User: The target is Fdx4 from Desulfobacteraceae: MSFFITKECTGCMACLLICPSQAIKGEKKEPHTIQDELCIDCGACGRVCAFQAVLDNFGDIASRIPKKDWDRPVFNLDTCISCNICTDTCPTNALESKLQKPKNLHTYPWLAREKDCIACGFCALECPVDAIEMKKENEGI

The starting nanobody is: QVQLQESGGGLVQPGGSLRLSCAASGSTHLINSMGWYRQPPGKQREWVATIPKKGETFYADSVKGRFAISRDNAKNTVYLQMNDLKPEDTAVYYCNARIRRSKSWGQGTQVTVSS

Predicted structure:
């Protein structure tokens, strides 16, 4: 049920370096392995693997996606209830809360460290009021 | 891969109490948060309460102080204690679990508050 690294792995270490739960073991230029008990099913290893050596949690080959094409969270502040569940669940601590509405003392989430976001979607999934949508980054603004 | 079964609904007079239960089975180790939603007659489903894995509880304003969500990890069960029930609490109550990349819903249990 976790992600799995096949024999196609070249040992480039990209998956090991991005894994937020440190579930991947291996030496440079040797096939790596995923330790099931540590994997959180975030999918980052599959998104960075240039050699199609990662199977997802359904057993399908995960496709590499260039980082510029990863979905990012977009927050609906009108729907948001300021519970901070999304911030707490982020495996790379890419989210923070800040004052974002005039004359409103509640803090609201924002993607403070986009470079740390691994596009796992857990923040959107965990939101009890569905105030978060994962969308491809808007490059036109 | 996670199945949810609600129980505990019924007919109760205003001011009464009910305790809803939701038992989870299957891949329960993958569950992050659990919660309750409700759908009043003729209205859209609305959020009621959530309990993340860490145990902190969150409530809709309409039920704060009257409802309490709790979680028994040994039984893979979440509860909703509903006190001081009002006619506007009448709804089908749904259990929900967040499971990595998906959501799981129960079939719902009817709560009717009427004199």
């Amino acid at each position: 049920m976790s992600f799995f690294i096949t024999k196609e792995c070249t040992g480039c270490m990209a998956c090991l370096l991005i894994c937020p739960s440190q579930a991947i073991k291996g030496e440079k230029k040797e096939p790596h392995t995923i330790q099931d008990e540590l994997c959180i099913d975030c999918g980052a290893c599959g998104r960075v693997c240039a050699f199609q050596a990662v199977l997802d949690n359904f057993g399908d080959i995960a496709s590499r996606i260039p980082k510029k094409d990863w979905d990012r969270p977009v927050f609906n502040l009108d729907t948001c209830i300021s519970c901070n569940i999304c911030t707490d669940t982020c495996p790379t601590n890419a989210l923070e809360s800040k004052l974002q509405k005039p004359k409103n003392l509640h803090t609201y989430p924002w993607l403070a460290r986009e470079k740390d976001c691994i596009a796992c979607g857990f923040c959107a999934l965990e939101c009890p009021v569905d105030a978060i949508e994962m969308k491809k980054e808007n490059e036109g603004i | 891969q996670v199945q949810l079964q609600e129980s505990g609904g019924g007919l109760v007079q205003p001011g009464g109490s009910l305790r809803l239960s939701c038992a989870a089975s299957g891949s329960t180790h993958l569950i992050n948060s659990m919660g309750w939603y409700r759908q009043p007659p003729g209205k859209q489903r609305e959020w009621v309460a959530t309990i993340p894995k860490k145990g902190e509880t969150f409530y809709a304003d309409s039920v704060k102080g009257r409802f309490a969500i709790s979680r028994d990890n040994a039984k893979n069960t979440v509860y909703l204690q509903m006190n001081d029930l009002k006619p506007e609490d009448t709804a089908v109550y749904y259990c929900n679990a967040r499971i990595r990349r998906s959501k799981s819903w129960g079939q719902g249990t009817q709560v009717t508050v009427s004199s």

Where do they meet?

Model: Numbering each chain sequentially, the binder's CDR2 lies against target Cys83 and Ile85, while CDR1, CDR3 and framework residues meet target Leu125 to Asp130. CDR3 also reaches target Ile40 and Asp41. All structures and binding changes here are computed predictions, not observations.

User: Binder Phe58 touches target Cys83 and Ile85, and binder Arg98 hydrogen-bonds to the target backbone at Leu125 and Cys127. What about phenylalanine 58 to tryptophan with arginine 98 to methionine?

Model: This mutant scores far below the start and has no reliable pose. Methionine cannot replace arginine's hydrogen bonds, but either substitution could be responsible.

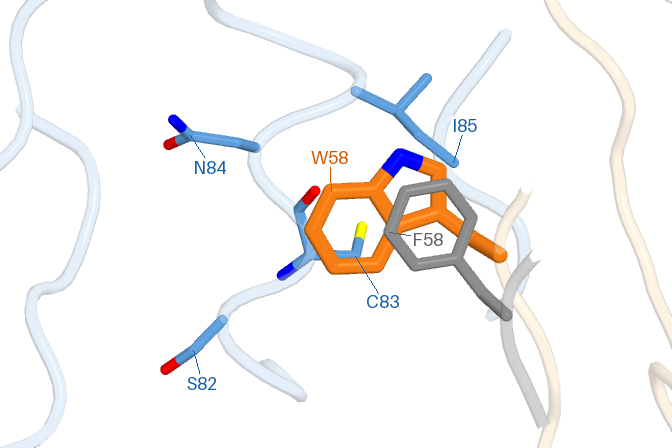
Phenylalanine 58 to tryptophan near target Cys83 and Ile85, with the old side chain gray, the new orange and the target blue. Each close-up shows one of several predicted models, with close polar atoms joined by dashes; only those that persist from model to model count as bonds in the text.

User: And glutamate 56 to arginine with phenylalanine 58 to tyrosine? Binder Glu56 has no stable contact.

Model: The pair is predicted to bind more tightly and becomes the best design so far. Both reach target Asp88, arginine through a salt bridge and tyrosine through a hydrogen bond. Reversing the charge near that acid plausibly helps, although binder Asn32 loses target Glu126.

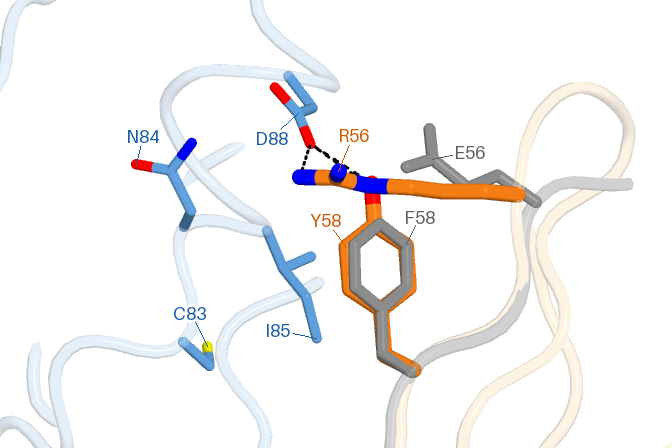
Glutamate 56 to arginine and phenylalanine 58 to tyrosine near target Ile85 and Asp88, with the old binder overlaid on the new pose.

User: What about isoleucine 99 to glutamine? The isoleucine only grazes target Leu125.

Model: It is expected to help and is kept. Glutamine grazes the same residue, so the contacts don't explain the gain.

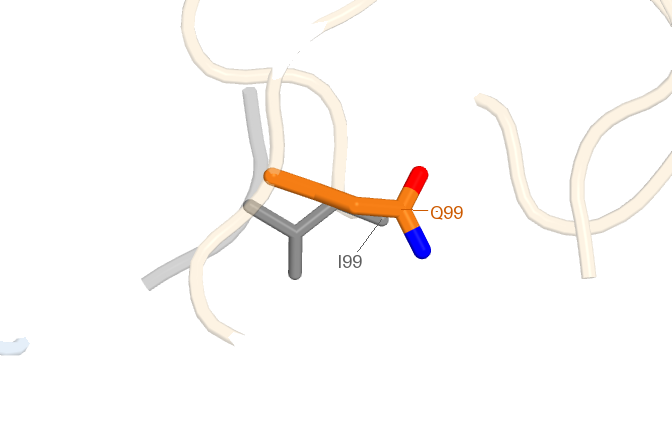
Isoleucine 99 to glutamine, with no target residue near enough to draw.

User: Take leucine 30 to phenylalanine, tyrosine 58 to lysine and arginine 101 to tyrosine. The leucine brushes target Met1, and the arginine now rests against target Phe58.

Model: This mutant is far inferior by the score. Lysine forms a salt bridge with target Asp88, and the new rings meet target Met1, Asn57 and Phe58. Losing the binder's ring at 58 may outweigh these contacts, though nothing isolates it.

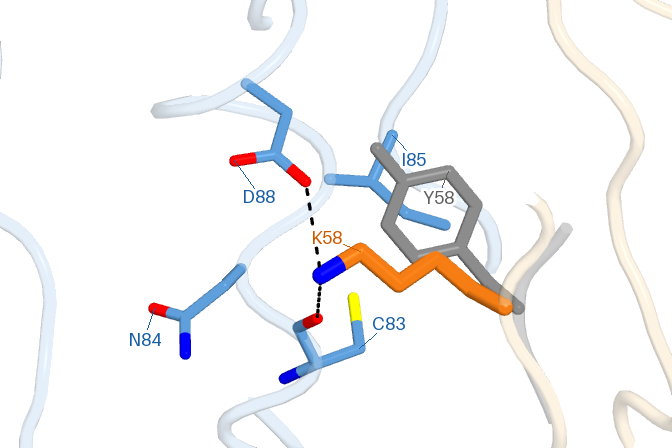
Tyrosine 58 to lysine near target Cys83, Ile85 and Asp88.

User: Binder Tyr58 lies against target Ile85 and Asp88. What does reverting tyrosine 58 to phenylalanine do?

Model: It scores about the same, so tyrosine stays. The packing survives without the hydrogen bond, suggesting that the hydroxyl adds little and that binder Arg56 drove the earlier paired gain.

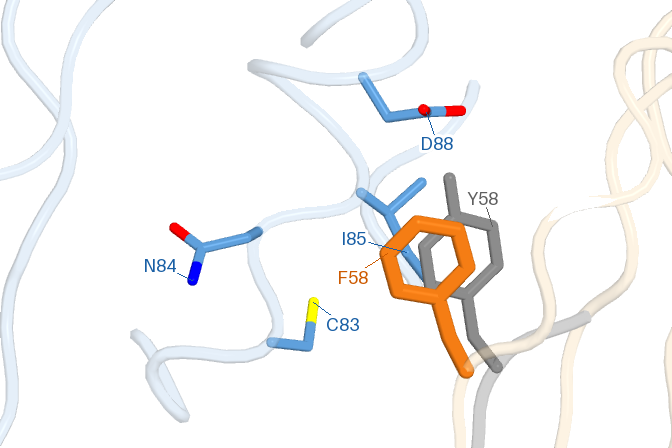
Tyrosine 58 to phenylalanine beside target Ile85 and Asp88.

User: How about serine 33 to tyrosine, threonine 50 to isoleucine and tyrosine 58 to leucine? The serine hydrogen-bonds to target Glu126, and the threonine touches target Ile85.

Model: Together they are expected to hurt badly, and no dependable pose emerges. Crowding where the small serine sat is one possible cause.

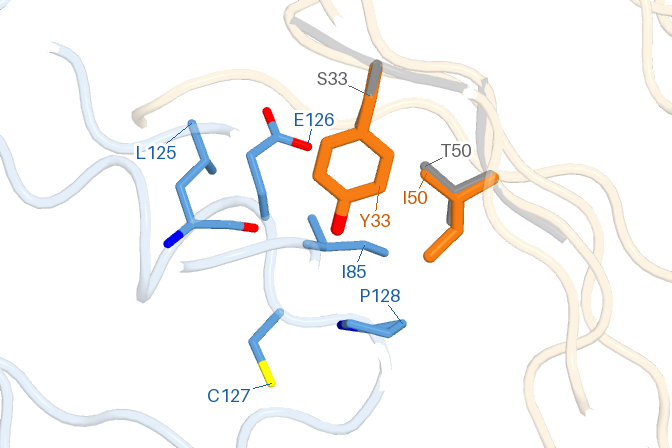
Serine 33 to tyrosine and threonine 50 to isoleucine, overlaid on the earlier pose near target Ile85 and Glu126.

User: And asparagine 32 to arginine, tyrosine 58 to lysine and arginine 101 to leucine? The asparagine currently contacts target Leu125.

Model: That mutant scores far below the best design so far. It cannot be placed with confidence, so contacts cannot apportion the blame.

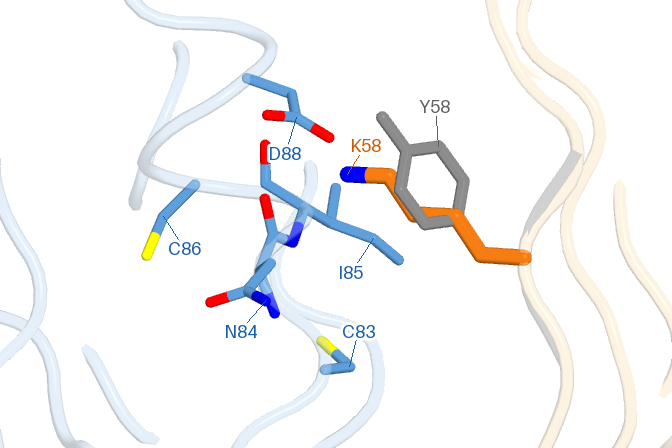
Tyrosine 58 to lysine, overlaid on the earlier pose near target Ile85 and Asp88.

User: What about tyrosine 58 to serine alone, beside target Ile85 and Asp88?

Model: It is predicted to bind more weakly. Serine keeps target Ile85 but loses Asp88, probably because it is too short to span both.

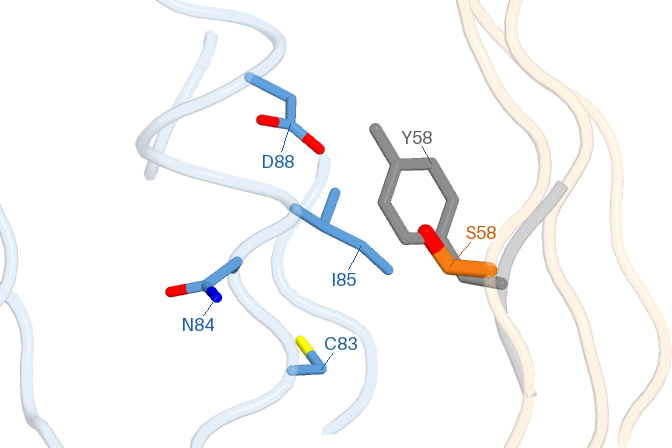
Tyrosine 58 to serine near target Ile85 and Asp88.

User: Consider tyrosine 58 to threonine with arginine 98 to proline. Besides bonding to the target backbone, that arginine now pairs with target Asp130.

Model: Predicted binding is much weaker. Proline touches target Leu125 and Glu126 without those polar bonds, threonine meets only target Cys83, and binder Trp47 loses some packing. Both substitutions may contribute.

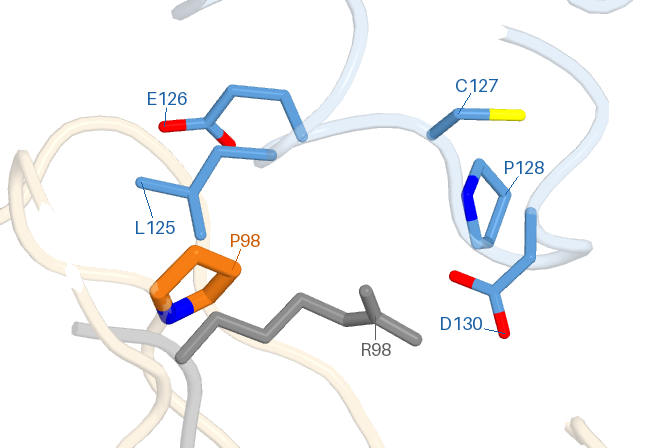
Arginine 98 to proline near target Leu125, Cys127 and Asp130.

User: What of tyrosine 58 to isoleucine, arginine 101 to valine and lysine 103 to arginine? The lysine forms a salt bridge with target Asp130.

Model: The score puts this mutant far below the best design so far. Binder Arg103 keeps the bridge and adds hydrogen bonds to the target backbone, but isoleucine misses target Asp88, and binder Trp47 and Arg98 lose contacts. Those losses seem to dominate.

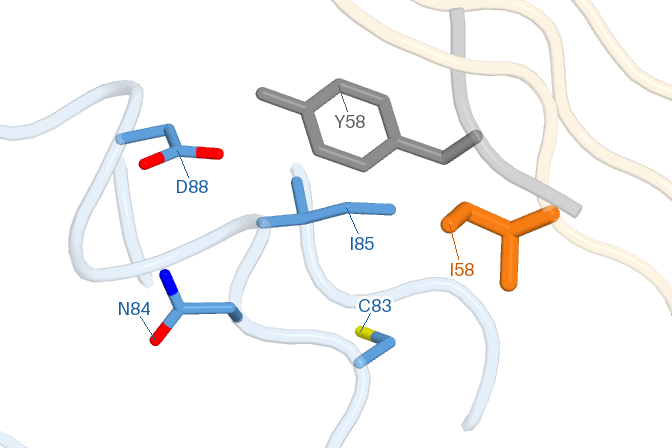
Tyrosine 58 to isoleucine near target Cys83, Ile85 and Asp88.

User: And histidine 29 to serine, leucine 30 to arginine and asparagine 32 to arginine? The histidine has no lasting contact, the leucine brushes target Met1, and the asparagine touches target Leu125.

Model: This mutant is superior by the score and becomes the best design so far. Binder Arg30 forms salt bridges with target Asp36 and Asp41 and bonds to the target's Cys39 backbone. Binder Arg32 pairs with target Glu126, hydrogen-bonds to target Thr89 and lies against target Phe122. The serine stays out of contact. Long, positive side chains likely suit these acidic patches, though the individual shares are unresolved.

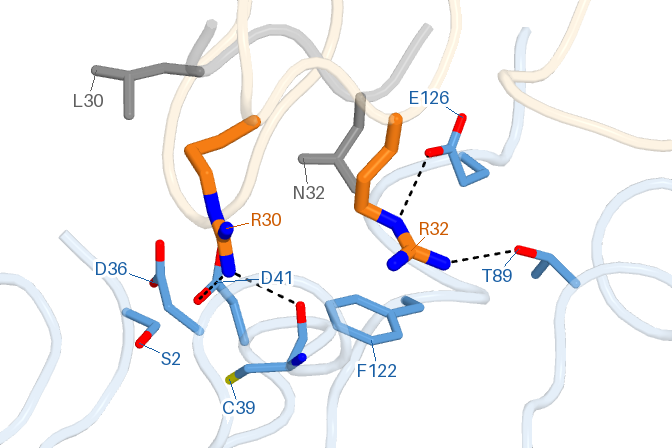
Leucine 30 to arginine and asparagine 32 to arginine among target Asp36, Asp41, Thr89 and Glu126.

User: From there, what does tyrosine 58 to leucine do at target Ile85 and Asp88?

Model: It is expected to hurt greatly. Leucine retains only target Ile85, so being hydrophobic is apparently not enough. A flat ring seems to fit this surface better.

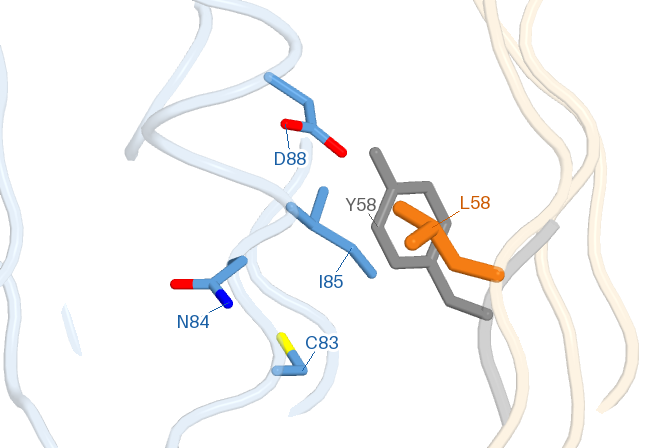
Tyrosine 58 to leucine beside target Ile85 and Asp88.

User: And tyrosine 58 to arginine, at the same spot?

Model: It scores below the best design so far, despite touching target Ile85 and forming a salt bridge with target Asp88. Charge apparently cannot replace aromatic packing here.

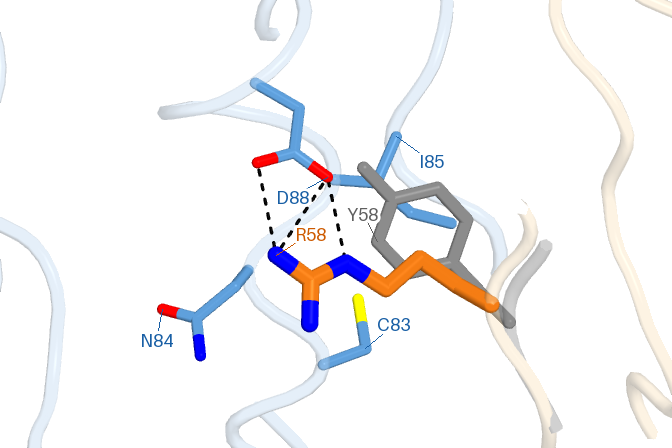
Tyrosine 58 to arginine beside target Ile85 and Asp88.

User: Take arginine 32 to lysine, arginine 101 to glycine and lysine 103 to leucine. On the target, the first holds Thr89, Phe122 and Glu126, the second grazes Phe58, and the third meets Leu125 and Asp130.

Model: The mutant is predicted to bind more weakly. Binder Lys32 keeps only target Phe122, and the other two make no stable contact. The lost salt bridges are a likely cause.

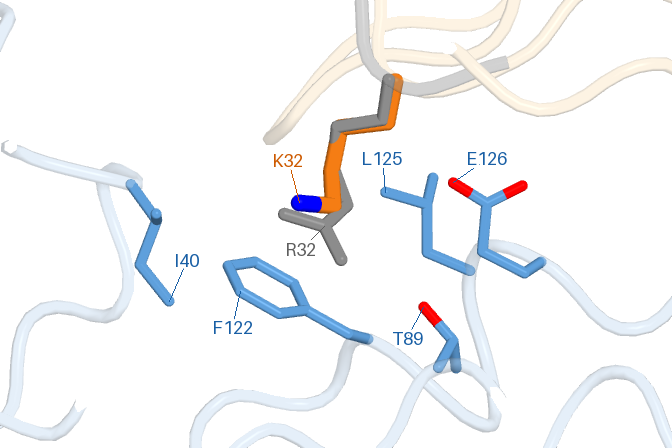
Arginine 32 to lysine near target Thr89, Phe122 and Glu126.

User: What about arginine 30 to glutamine with serine 102 to arginine? Binder Arg30 bridges target Asp36 and Asp41, while the serine skims target Leu125.

Model: This pair is inferior by the score. Glutamine merely brushes target Met1, and the new arginine gains no contact, which points to the missing charge at binder position 30 without proving it.

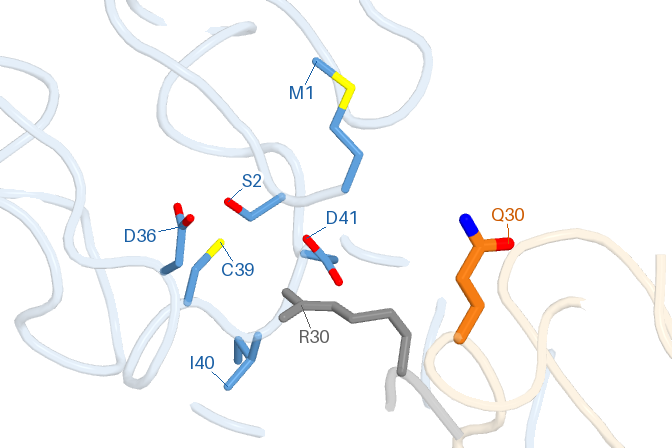
Arginine 30 to glutamine near target Met1, Asp36 and Asp41.

User: And serine 33 to arginine, where serine hydrogen-bonds to target Glu126?

Model: It scores far below the best design so far. Arginine gains a salt bridge to that glutamate, but binder Arg30 loses target Asp36 and Cys39, and binder Arg32 loses target Thr89. The extra bulk probably displaces CDR1.

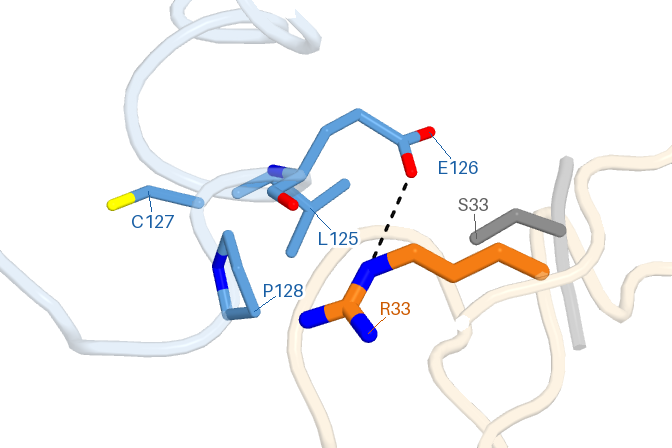
Serine 33 to arginine near target Leu125 and Glu126.

User: Which design comes out best overall?

Model: The one with Ser29, Arg30, Arg32, Arg56, Tyr58 and Gln99. It has a confidently modelled interface and is predicted to bind much more tightly than the start.

Its sequence is: QVQLQESGGGLVQPGGSLRLSCAASGSTSRIRSMGWYRQPPGKQREWVATIPKKGRTYYADSVKGRFAISRDNAKNTVYLQMNDLKPEDTAVYYCNARQRRSKSWGQGTQVTVSS

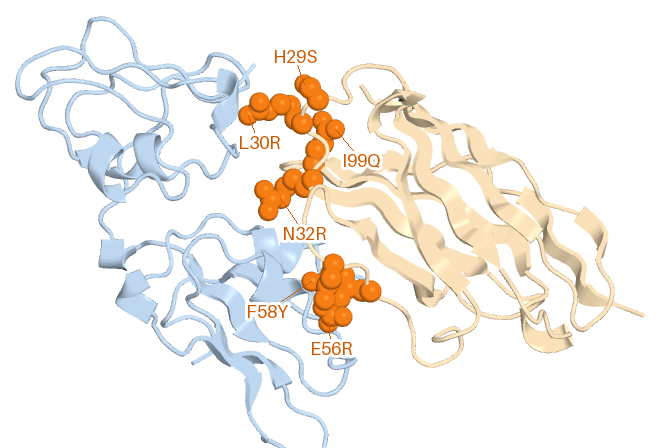
The final complex, with the target pale blue, the binder pale orange and side chains changed from the start as orange spheres.

User: What does this target want from a binder?

Model: The predictions favor arginines at binder positions 30, 32 and 56, near the target's acidic groups, and tyrosine or phenylalanine at 58, against target Ile85 and Asp88. They also favor a small hydrogen-bonding serine at 33 and, for unclear reasons, glutamine at 99.

Binder Tyr37, Trp47 and Thr50 cover the patch around target Ile85 and Pro128, while binder Arg98 bonds to the target backbone and binder Lys103 pairs with target Asp130. None of these is tested alone.

The predictions argue against bulk at binder position 33, nonaromatic residues at 58, and removing positive side chains that hold polar contacts. A new salt bridge is not expected to help if it costs the ring's packing or its neighbors' bonds.